An arginine on a strand, flanked by valine and isoleucine side chains, marks this site on the DUF4160 domain-containing protein from Acetobacteraceae. A 69-residue minibinder meets it through its first helix, where all the substitutions below lie. Every structure and binding effect here is predicted by computation, not measured in a laboratory.

Target sequence: MPVVMRIAGCRVVIFTNDHRPPHVHIIGSDGQVVVSIEDDPRILRIEGFSDREALKLAKEVGANADTLLKEWEVIHGKK

Starting binder: MSVKELKEEFWELYYEVHDQIPEAPEEYQKKFKSLLKNFKKSKDDEGALRKLLKELKKLFKDFKKSLSS

The predicted pose of the binder on its target:
Amino acid sequence: MPVVMRIAGCRVVIFTNDHRPPHVHIIGSDGQVVVSIEDDPRILRIEGFSDREALKLAKEVGANADTLLKEWEVIHGKK
Amino acid sequence: MSVKELKEEFWELYYEVHDQIPEAPEEYQKKFKSLLKNFKKSKDDEGALRKLLKELKKLFKDFKKSLSS
């Protein structure tokens, strides 16, 4: 599964079998943070990260939302 | 691969199929649970992590085929 980008040294991944709403899995050595792809992202899941770490990663998703949504649409199609 | 990269690869494969594991035949549930337990136990042991990742890749490939049949 191709890594779309790296944020703070973590892999940002979009899985082919995921469903809407558009989201990314931010994967590090300790687990994952799942974040919606939007300008003001929601944190959907935290595993192995602190809340502070997850909030910082979510802000980076927001800063990259246009690129990440385009990558989501490449994988899952435009609705 | 570094220890960090080995752990990232393990989680990437695990989280790709994670939501399907509870609905799978019990054999798969037990195999993934055992791999996860051993992964956590390995901590920073590169050799153990390499072995576990190899086992996970085989299980992952088999499990994904079972989902498409």

Each design is made from, and compared with, the best so far, called the reference. Residues belong to the binder unless marked as the target's.

## Design 1

Q: Lys4 sits near the like-charged target Arg6 and hydrogen-bonds to the target Gly9 backbone. What does Lys4 to Thr do?

A: Predicted binding is about the same. Thr4 only grazes target Ser29, so relief from repulsion may offset the lost bond.

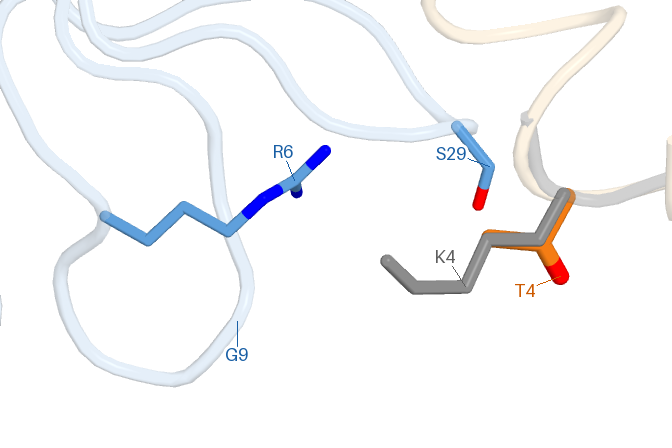
Lys4 to Thr, with the old side chain gray, the new one orange, and target Arg6, Gly9 and Ser29 blue. In every panel, a dashed line is a polar contact in that particular model; the text goes by what most predictions agree on, which may be fewer bonds.

## Design 2

Q: Trp11 lies against the target's Ser29–Asp30–Gly31 loop and hydrogen-bonds to its backbone. How does Trp11 to Thr fare?

A: It is predicted to weaken binding. Thr11 keeps the bond and touches target Ile27, but packing on target Ser29 disappears. A small side chain probably covers this loop less well.

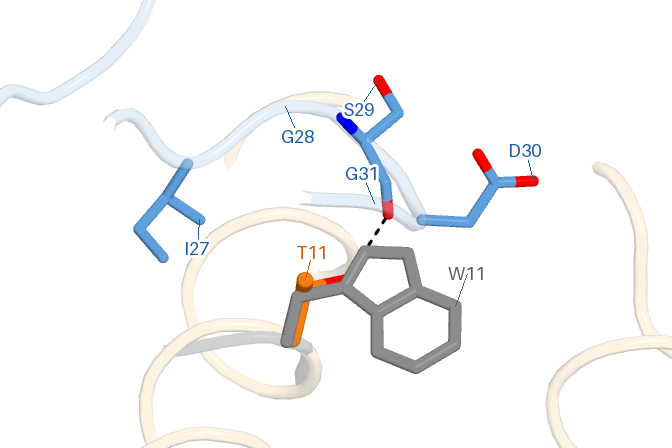
Trp11 to Thr, beside target Ile27 through Gly31.

## Design 3

Q: Lys4 borders target Arg6 and Gly9, while Glu12 salt-bridges target Arg11 and touches target Val13 and Ile27. What follows Lys4 to Arg with Glu12 to Lys?

A: The design is predicted to bind much more weakly. Arg4 preserves the old contacts, whereas Lys12 loses the salt bridge, making charge reversal the likelier cause.

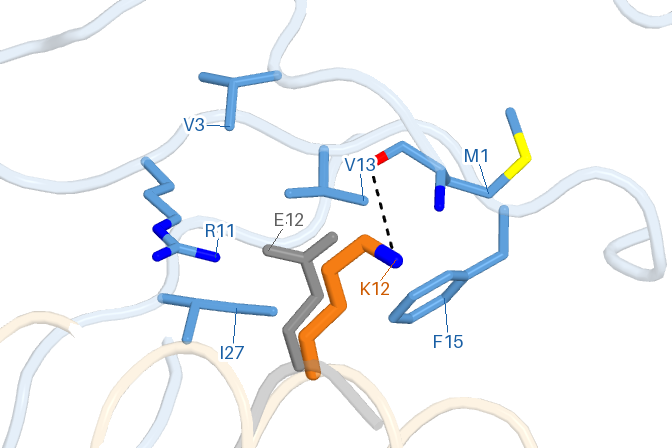
Glu12 to Lys, near target Met1, Arg11 and Phe15.

## Design 4

Q: Glu8 salt-bridges target Arg6 and Arg11, and Trp11 covers the target loop. What about Glu8 to Asn with Trp11 to Thr?

A: The pair is predicted to destabilize the complex greatly, and no reliable binding arrangement emerges. Thr11 alone costs less, suggesting that Asn8 adds to the damage.

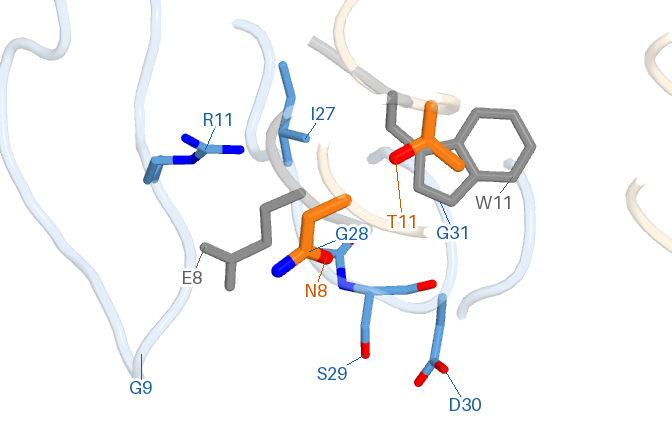
Glu8 to Asn and Trp11 to Thr, near target Arg11 and Ser29.

## Design 5

Q: Lys4 bonds to the target Gly9 backbone, near target Arg6. Does Lys4 to Pro matter?

A: Predicted binding hardly changes. Pro4 just brushes target Ser29, and proline is probably tolerated this near the helix's start.

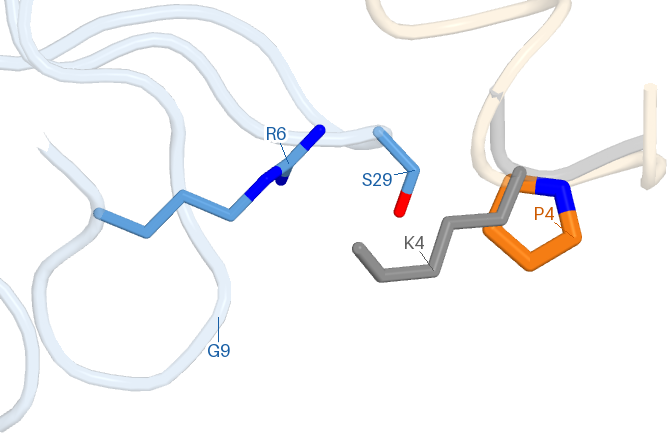
Lys4 to Pro, with target Arg6, Gly9 and Ser29.

## Design 6

Q: Glu16 touches target Met1 and Phe15, and its backbone bonds to target Asn17. What does Glu16 to Asn do?

A: It is predicted to strengthen binding, and this design becomes the reference. Asn16 leaves target Met1 but adds a hydrogen bond to target Asn17, which its shorter, neutral amide seems well placed to reach.

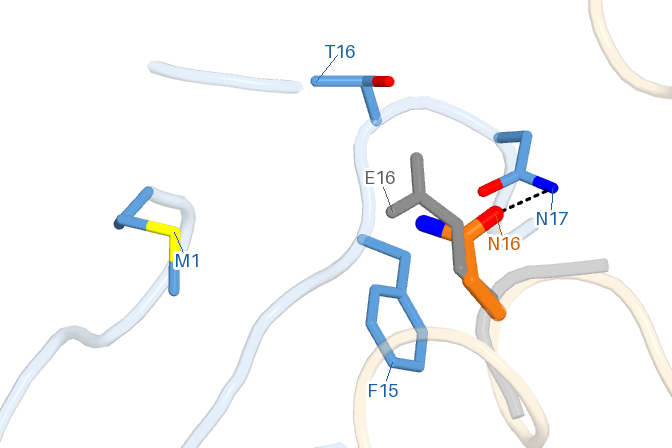
Glu16 to Asn, beside target Met1, Phe15 and Asn17.

## Design 7

Q: Glu12 pairs with target Arg11, while Tyr15 rests on target Gly31 and Gln32 and hydrogen-bonds to target Glu47. How do Glu12 to Tyr and Tyr15 to Lys fare?

A: Much weaker binding is predicted, and the binder cannot be placed confidently. Removing an acid and an aromatic contact together may be responsible, but their shares are unknown.

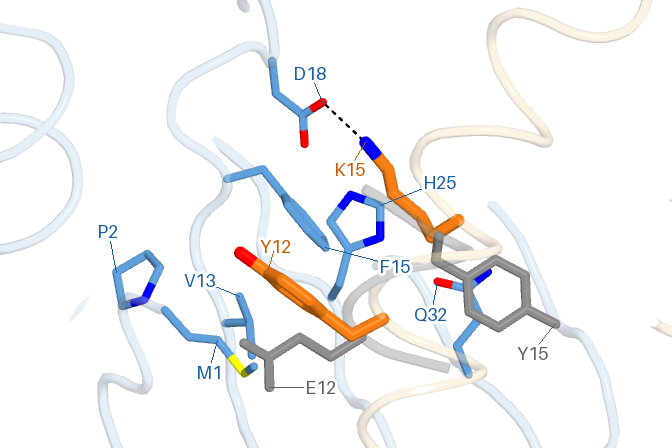
Glu12 to Tyr and Tyr15 to Lys, near target Val13, Phe15 and Gln32.

## Design 8

Q: Tyr14 makes no lasting contact with the target. What comes of Tyr14 to Lys?

A: It is predicted to weaken binding sharply. Lys14 also stays clear of the target, so contacts do not explain the result. Perhaps tyrosine supports the binder's own fold.

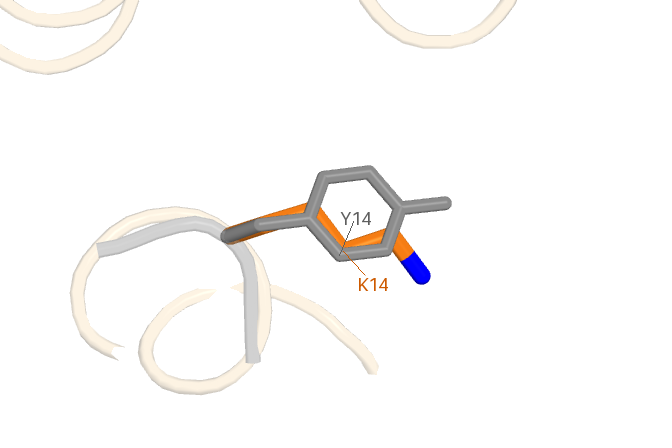
Tyr14 to Lys, with no target residue near enough to draw.

## Design 9

Q: Lys7 touches target Ser29, and Asn16 bonds to target Asn17. What about Lys7 to Glu with Asn16 to Asp?

A: This design is predicted to bind far more weakly. Asp16 loses the side-chain bond, and Glu7 puts negative charge by the loop bearing target Asp30. Either could hurt, despite a new salt bridge from Lys43 to that aspartate.

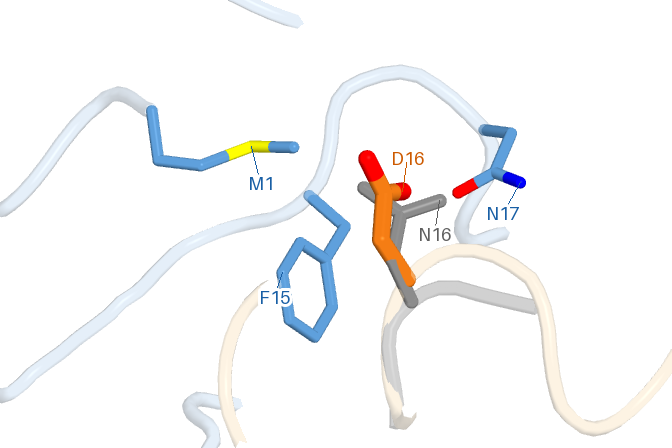
Asn16 to Asp, with target Met1, Phe15 and Asn17.

## Design 10

Q: Glu9 grazes target Arg11, and Tyr15 contacts target Gly31, Gln32 and Glu47. What follows Glu9 to Gln with Tyr15 to His?

A: The substitutions are predicted to destabilize the complex severely, leaving its geometry uncertain. Histidine may be too short to replace tyrosine, though neither change is tested alone.

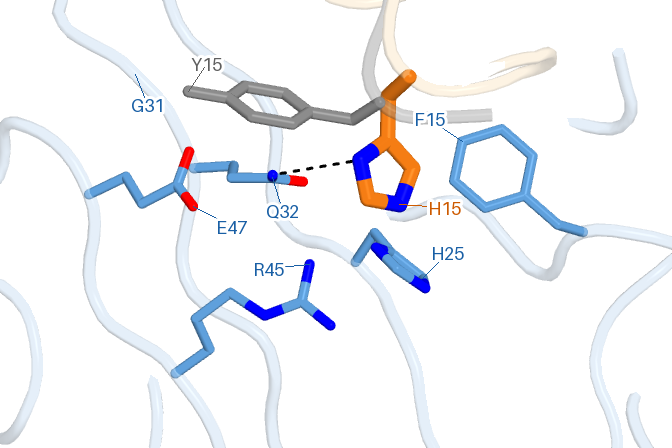
Tyr15 to His, near target Gly31, Gln32 and Glu47.

## Design 11

Q: Lys7 rests on target Ser29, and Asp19 salt-bridges target Arg45. How do Lys7 to Arg and Asp19 to Glu fare?

A: The design is predicted to bind more tightly, and both substitutions join Asn16 in the reference. Arg7 bonds to the target Ser29 backbone and salt-bridges target Asp30, while Glu19 has no stable partner. Arginine's broad, charged head plausibly supplies the gain, but its effect is not isolated.

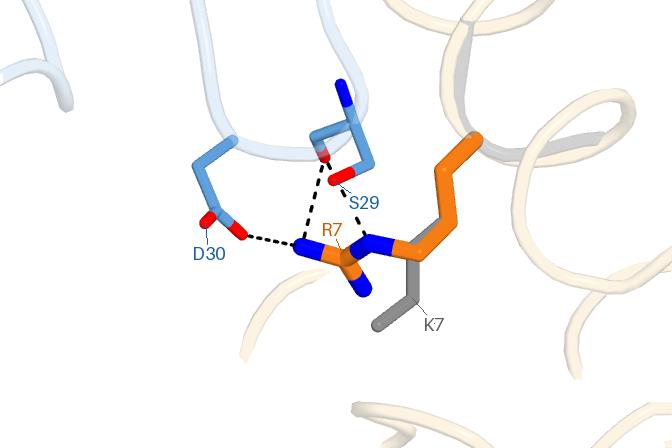
Lys7 to Arg, beside target Ser29 and Asp30.

## Design 12

Q: Glu9 brushes target Arg11, and Glu12 salt-bridges it. What do Glu9 to Ser and Glu12 to Tyr do?

A: Together they are predicted to weaken binding. Ser9 hydrogen-bonds to that arginine, and Tyr12 lies on target Pro2, Val13, Phe15 and Ile27, apparently without making up for the lost charge pair.

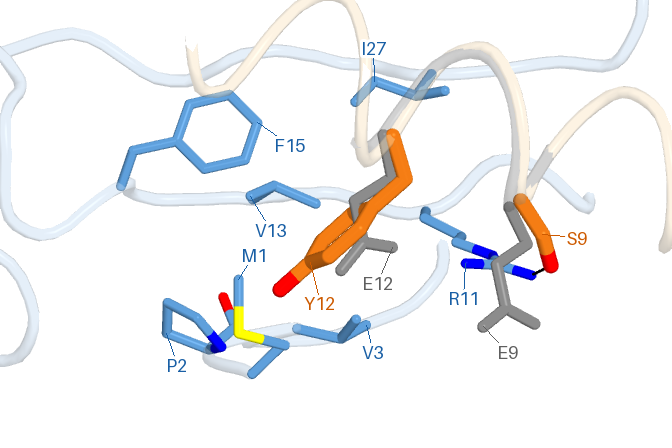
Glu9 to Ser and Glu12 to Tyr, near target Pro2, Arg11 and Val13.

## Design 13

Q: Tyr14 has no regular target partner, and His18 skims target Gln32. What about Tyr14 to Lys with His18 to Gln?

A: Binding is predicted to be far weaker, with no dependable placement of the binder. Lys14 is the likely cause, given its effect alone.

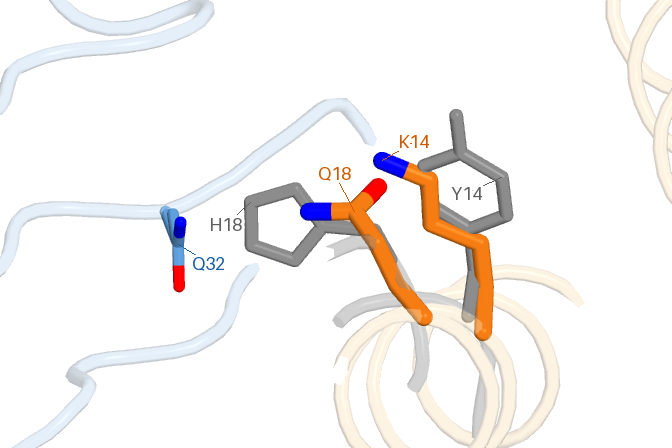
Tyr14 to Lys and His18 to Gln, with target Gln32.

## Design 14

Q: Tyr15 touches target Phe15, Gly31, Gln32 and Glu47, with His18 at that patch's edge. What follows Tyr15 to Ala with His18 to Gln?

A: The design is predicted to bind more weakly. Ala15 reaches only target Phe15, and Trp11 loses target Ser29. New hydrogen bonds from Gln18 to target Gln32 and Glu47 seem insufficient to replace the ring.

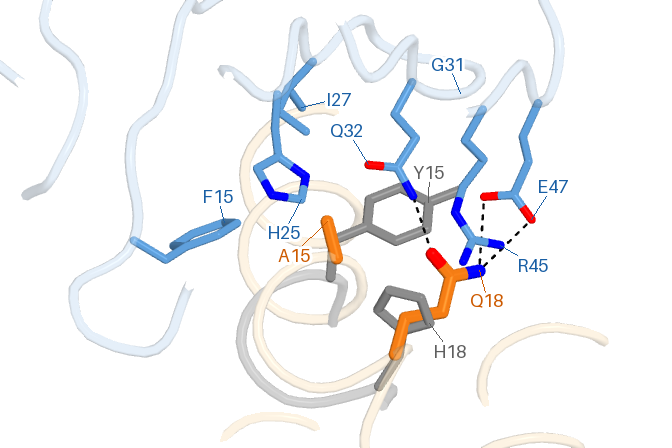
Tyr15 to Ala and His18 to Gln, near target Phe15, Gln32 and Glu47.

## Design 15

Q: Glu8 pairs with target Arg6 and Arg11 and lies against target Gly28. What does Glu8 to Asp do?

A: It is predicted to destabilize the complex greatly, and no trustworthy arrangement is found. The charge is unchanged, so shorter reach or aspartate's poorer fit in helices may be responsible.

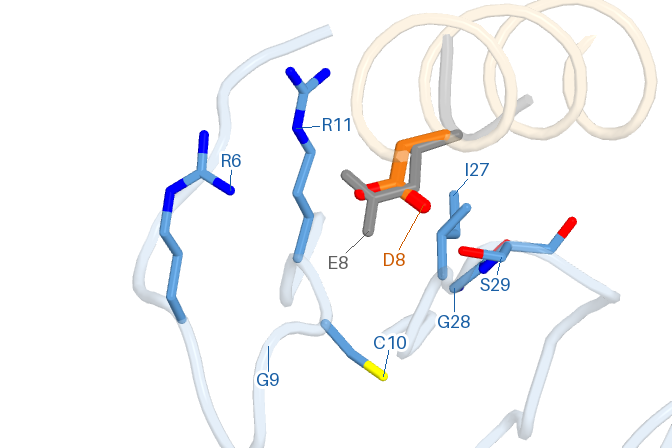
Glu8 to Asp, beside target Arg6, Arg11 and Gly28.

## Design 16

Q: Glu8 bridges target Arg6 and Arg11, and His18 lightly touches target Gln32. How do Glu8 to Val and His18 to Gln fare?

A: Predicted binding is roughly level, and the reference stays. Val8 nestles against target Arg11, Gly28 and Ser29, while Gln18 hydrogen-bonds to target Arg45 and Glu47. Either gain might offset the missing salt bridges.

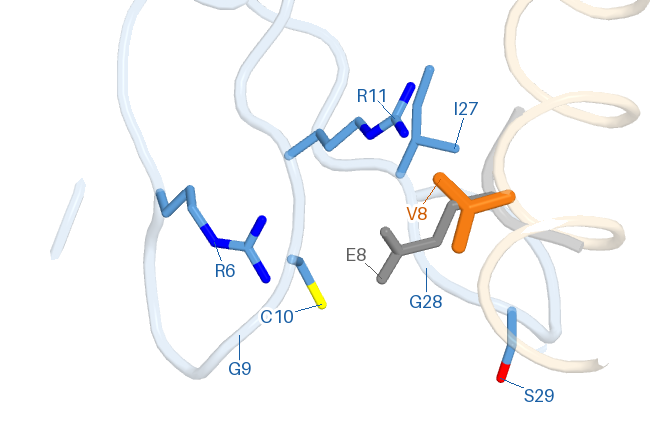
Glu8 to Val, near target Arg11, Gly28 and Ser29.

## Design 17

Q: Glu12 pairs with target Arg11, and Asn16 with target Asn17. What comes of Glu12 to Ala with Asn16 to Glu?

A: The pair is predicted to weaken binding greatly. Ala12 touches only target Ile27 and Glu16 only target Met1, so losing polar bonds at both positions probably contributes.

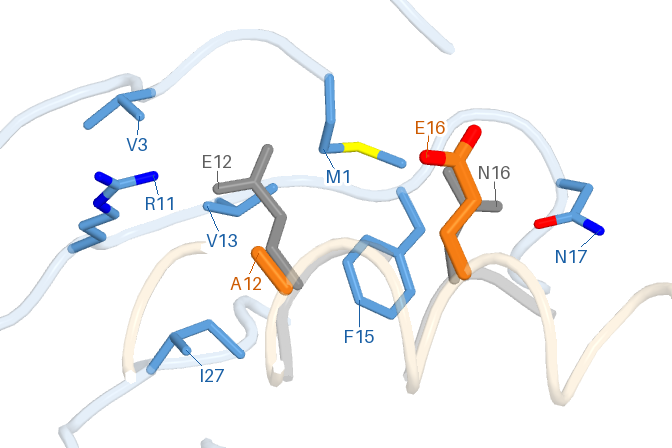
Glu12 to Ala and Asn16 to Glu, with target Met1, Arg11, Asn17 and Ile27.

## Design 18

Q: Lys4 bonds to target Gly9, and Glu12 salt-bridges target Arg11. What about Lys4 to Leu with Glu12 to Trp?

A: This design is predicted to bind much more weakly. Leu4 touches target Ser29, and Trp12 spreads over target Met1, Val3, Arg11 and Ile27. Salt bridges vanish at positions 7 and 12. Since position 4 tolerates other changes, the bulky, uncharged tryptophan is the likelier cause.

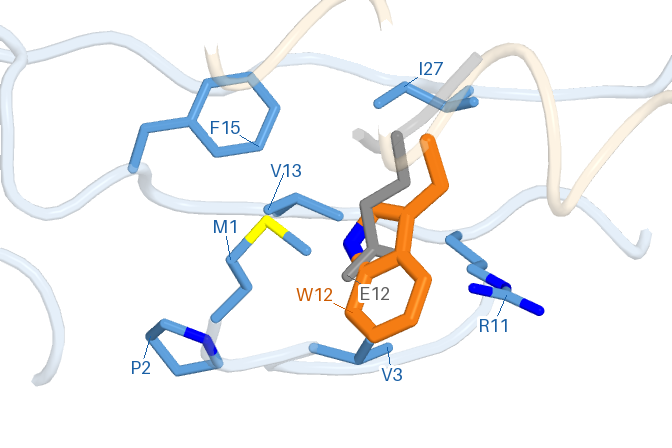
Glu12 to Trp, near target Met1, Val3, Arg11 and Ile27.

## Design 19

Q: Glu12 lies across target Val13, Phe15 and Ile27 while pairing with target Arg11. What does Glu12 to Ala do alone?

A: It is predicted to weaken binding. Ala12 contacts only target Met1, suggesting that glutamate's charge and reach are both useful. The milder loss than in design 17 implies that Glu16 adds harm there.

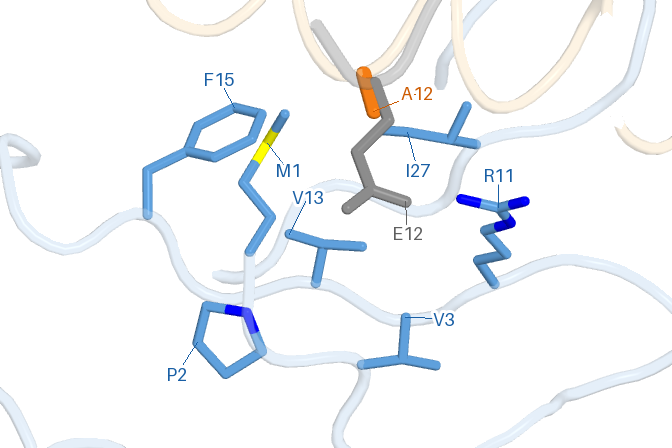
Glu12 to Ala, beside target Met1, Arg11 and Val13.

## The best design

Design 11 is the best overall and is predicted to bind more tightly than the start. It carries Lys7 to Arg, Glu16 to Asn and Asp19 to Glu.

Final binder: MSVKELREEFWELYYNVHEQIPEAPEEYQKKFKSLLKNFKKSKDDEGALRKLLKELKKLFKDFKKSLSS

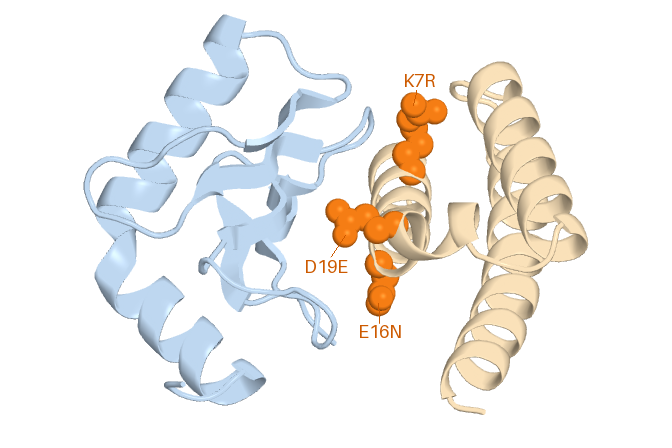
The final complex, with the target pale blue, the binder pale orange and the substituted side chains as orange spheres.

## What this target wants

The predictions favor a helix face built on positions 7, 8, 11, 12, 15 and 16. Glutamates at 8 and 12 suit the target's arginines, although Val8 is tolerated alongside Gln18. Arg7 and the broad ring of Trp11 suit the target's Ser29–Gly31 loop. Tyr15 offers a ring for packing and a hydrogen bond to target Glu47, and Asn16 offers a neutral amide to target Asn17. Position 4 is permissive, accepting threonine or proline.

The predictions disfavor replacing Glu12, shortening Glu8 to aspartate, shrinking Trp11 to threonine and putting glutamate at 16. Paired substitutions also argue, less directly, against Asp16 and against replacing Tyr15. Finally, they favor keeping Tyr14 over lysine, even though it makes no lasting contact with the target.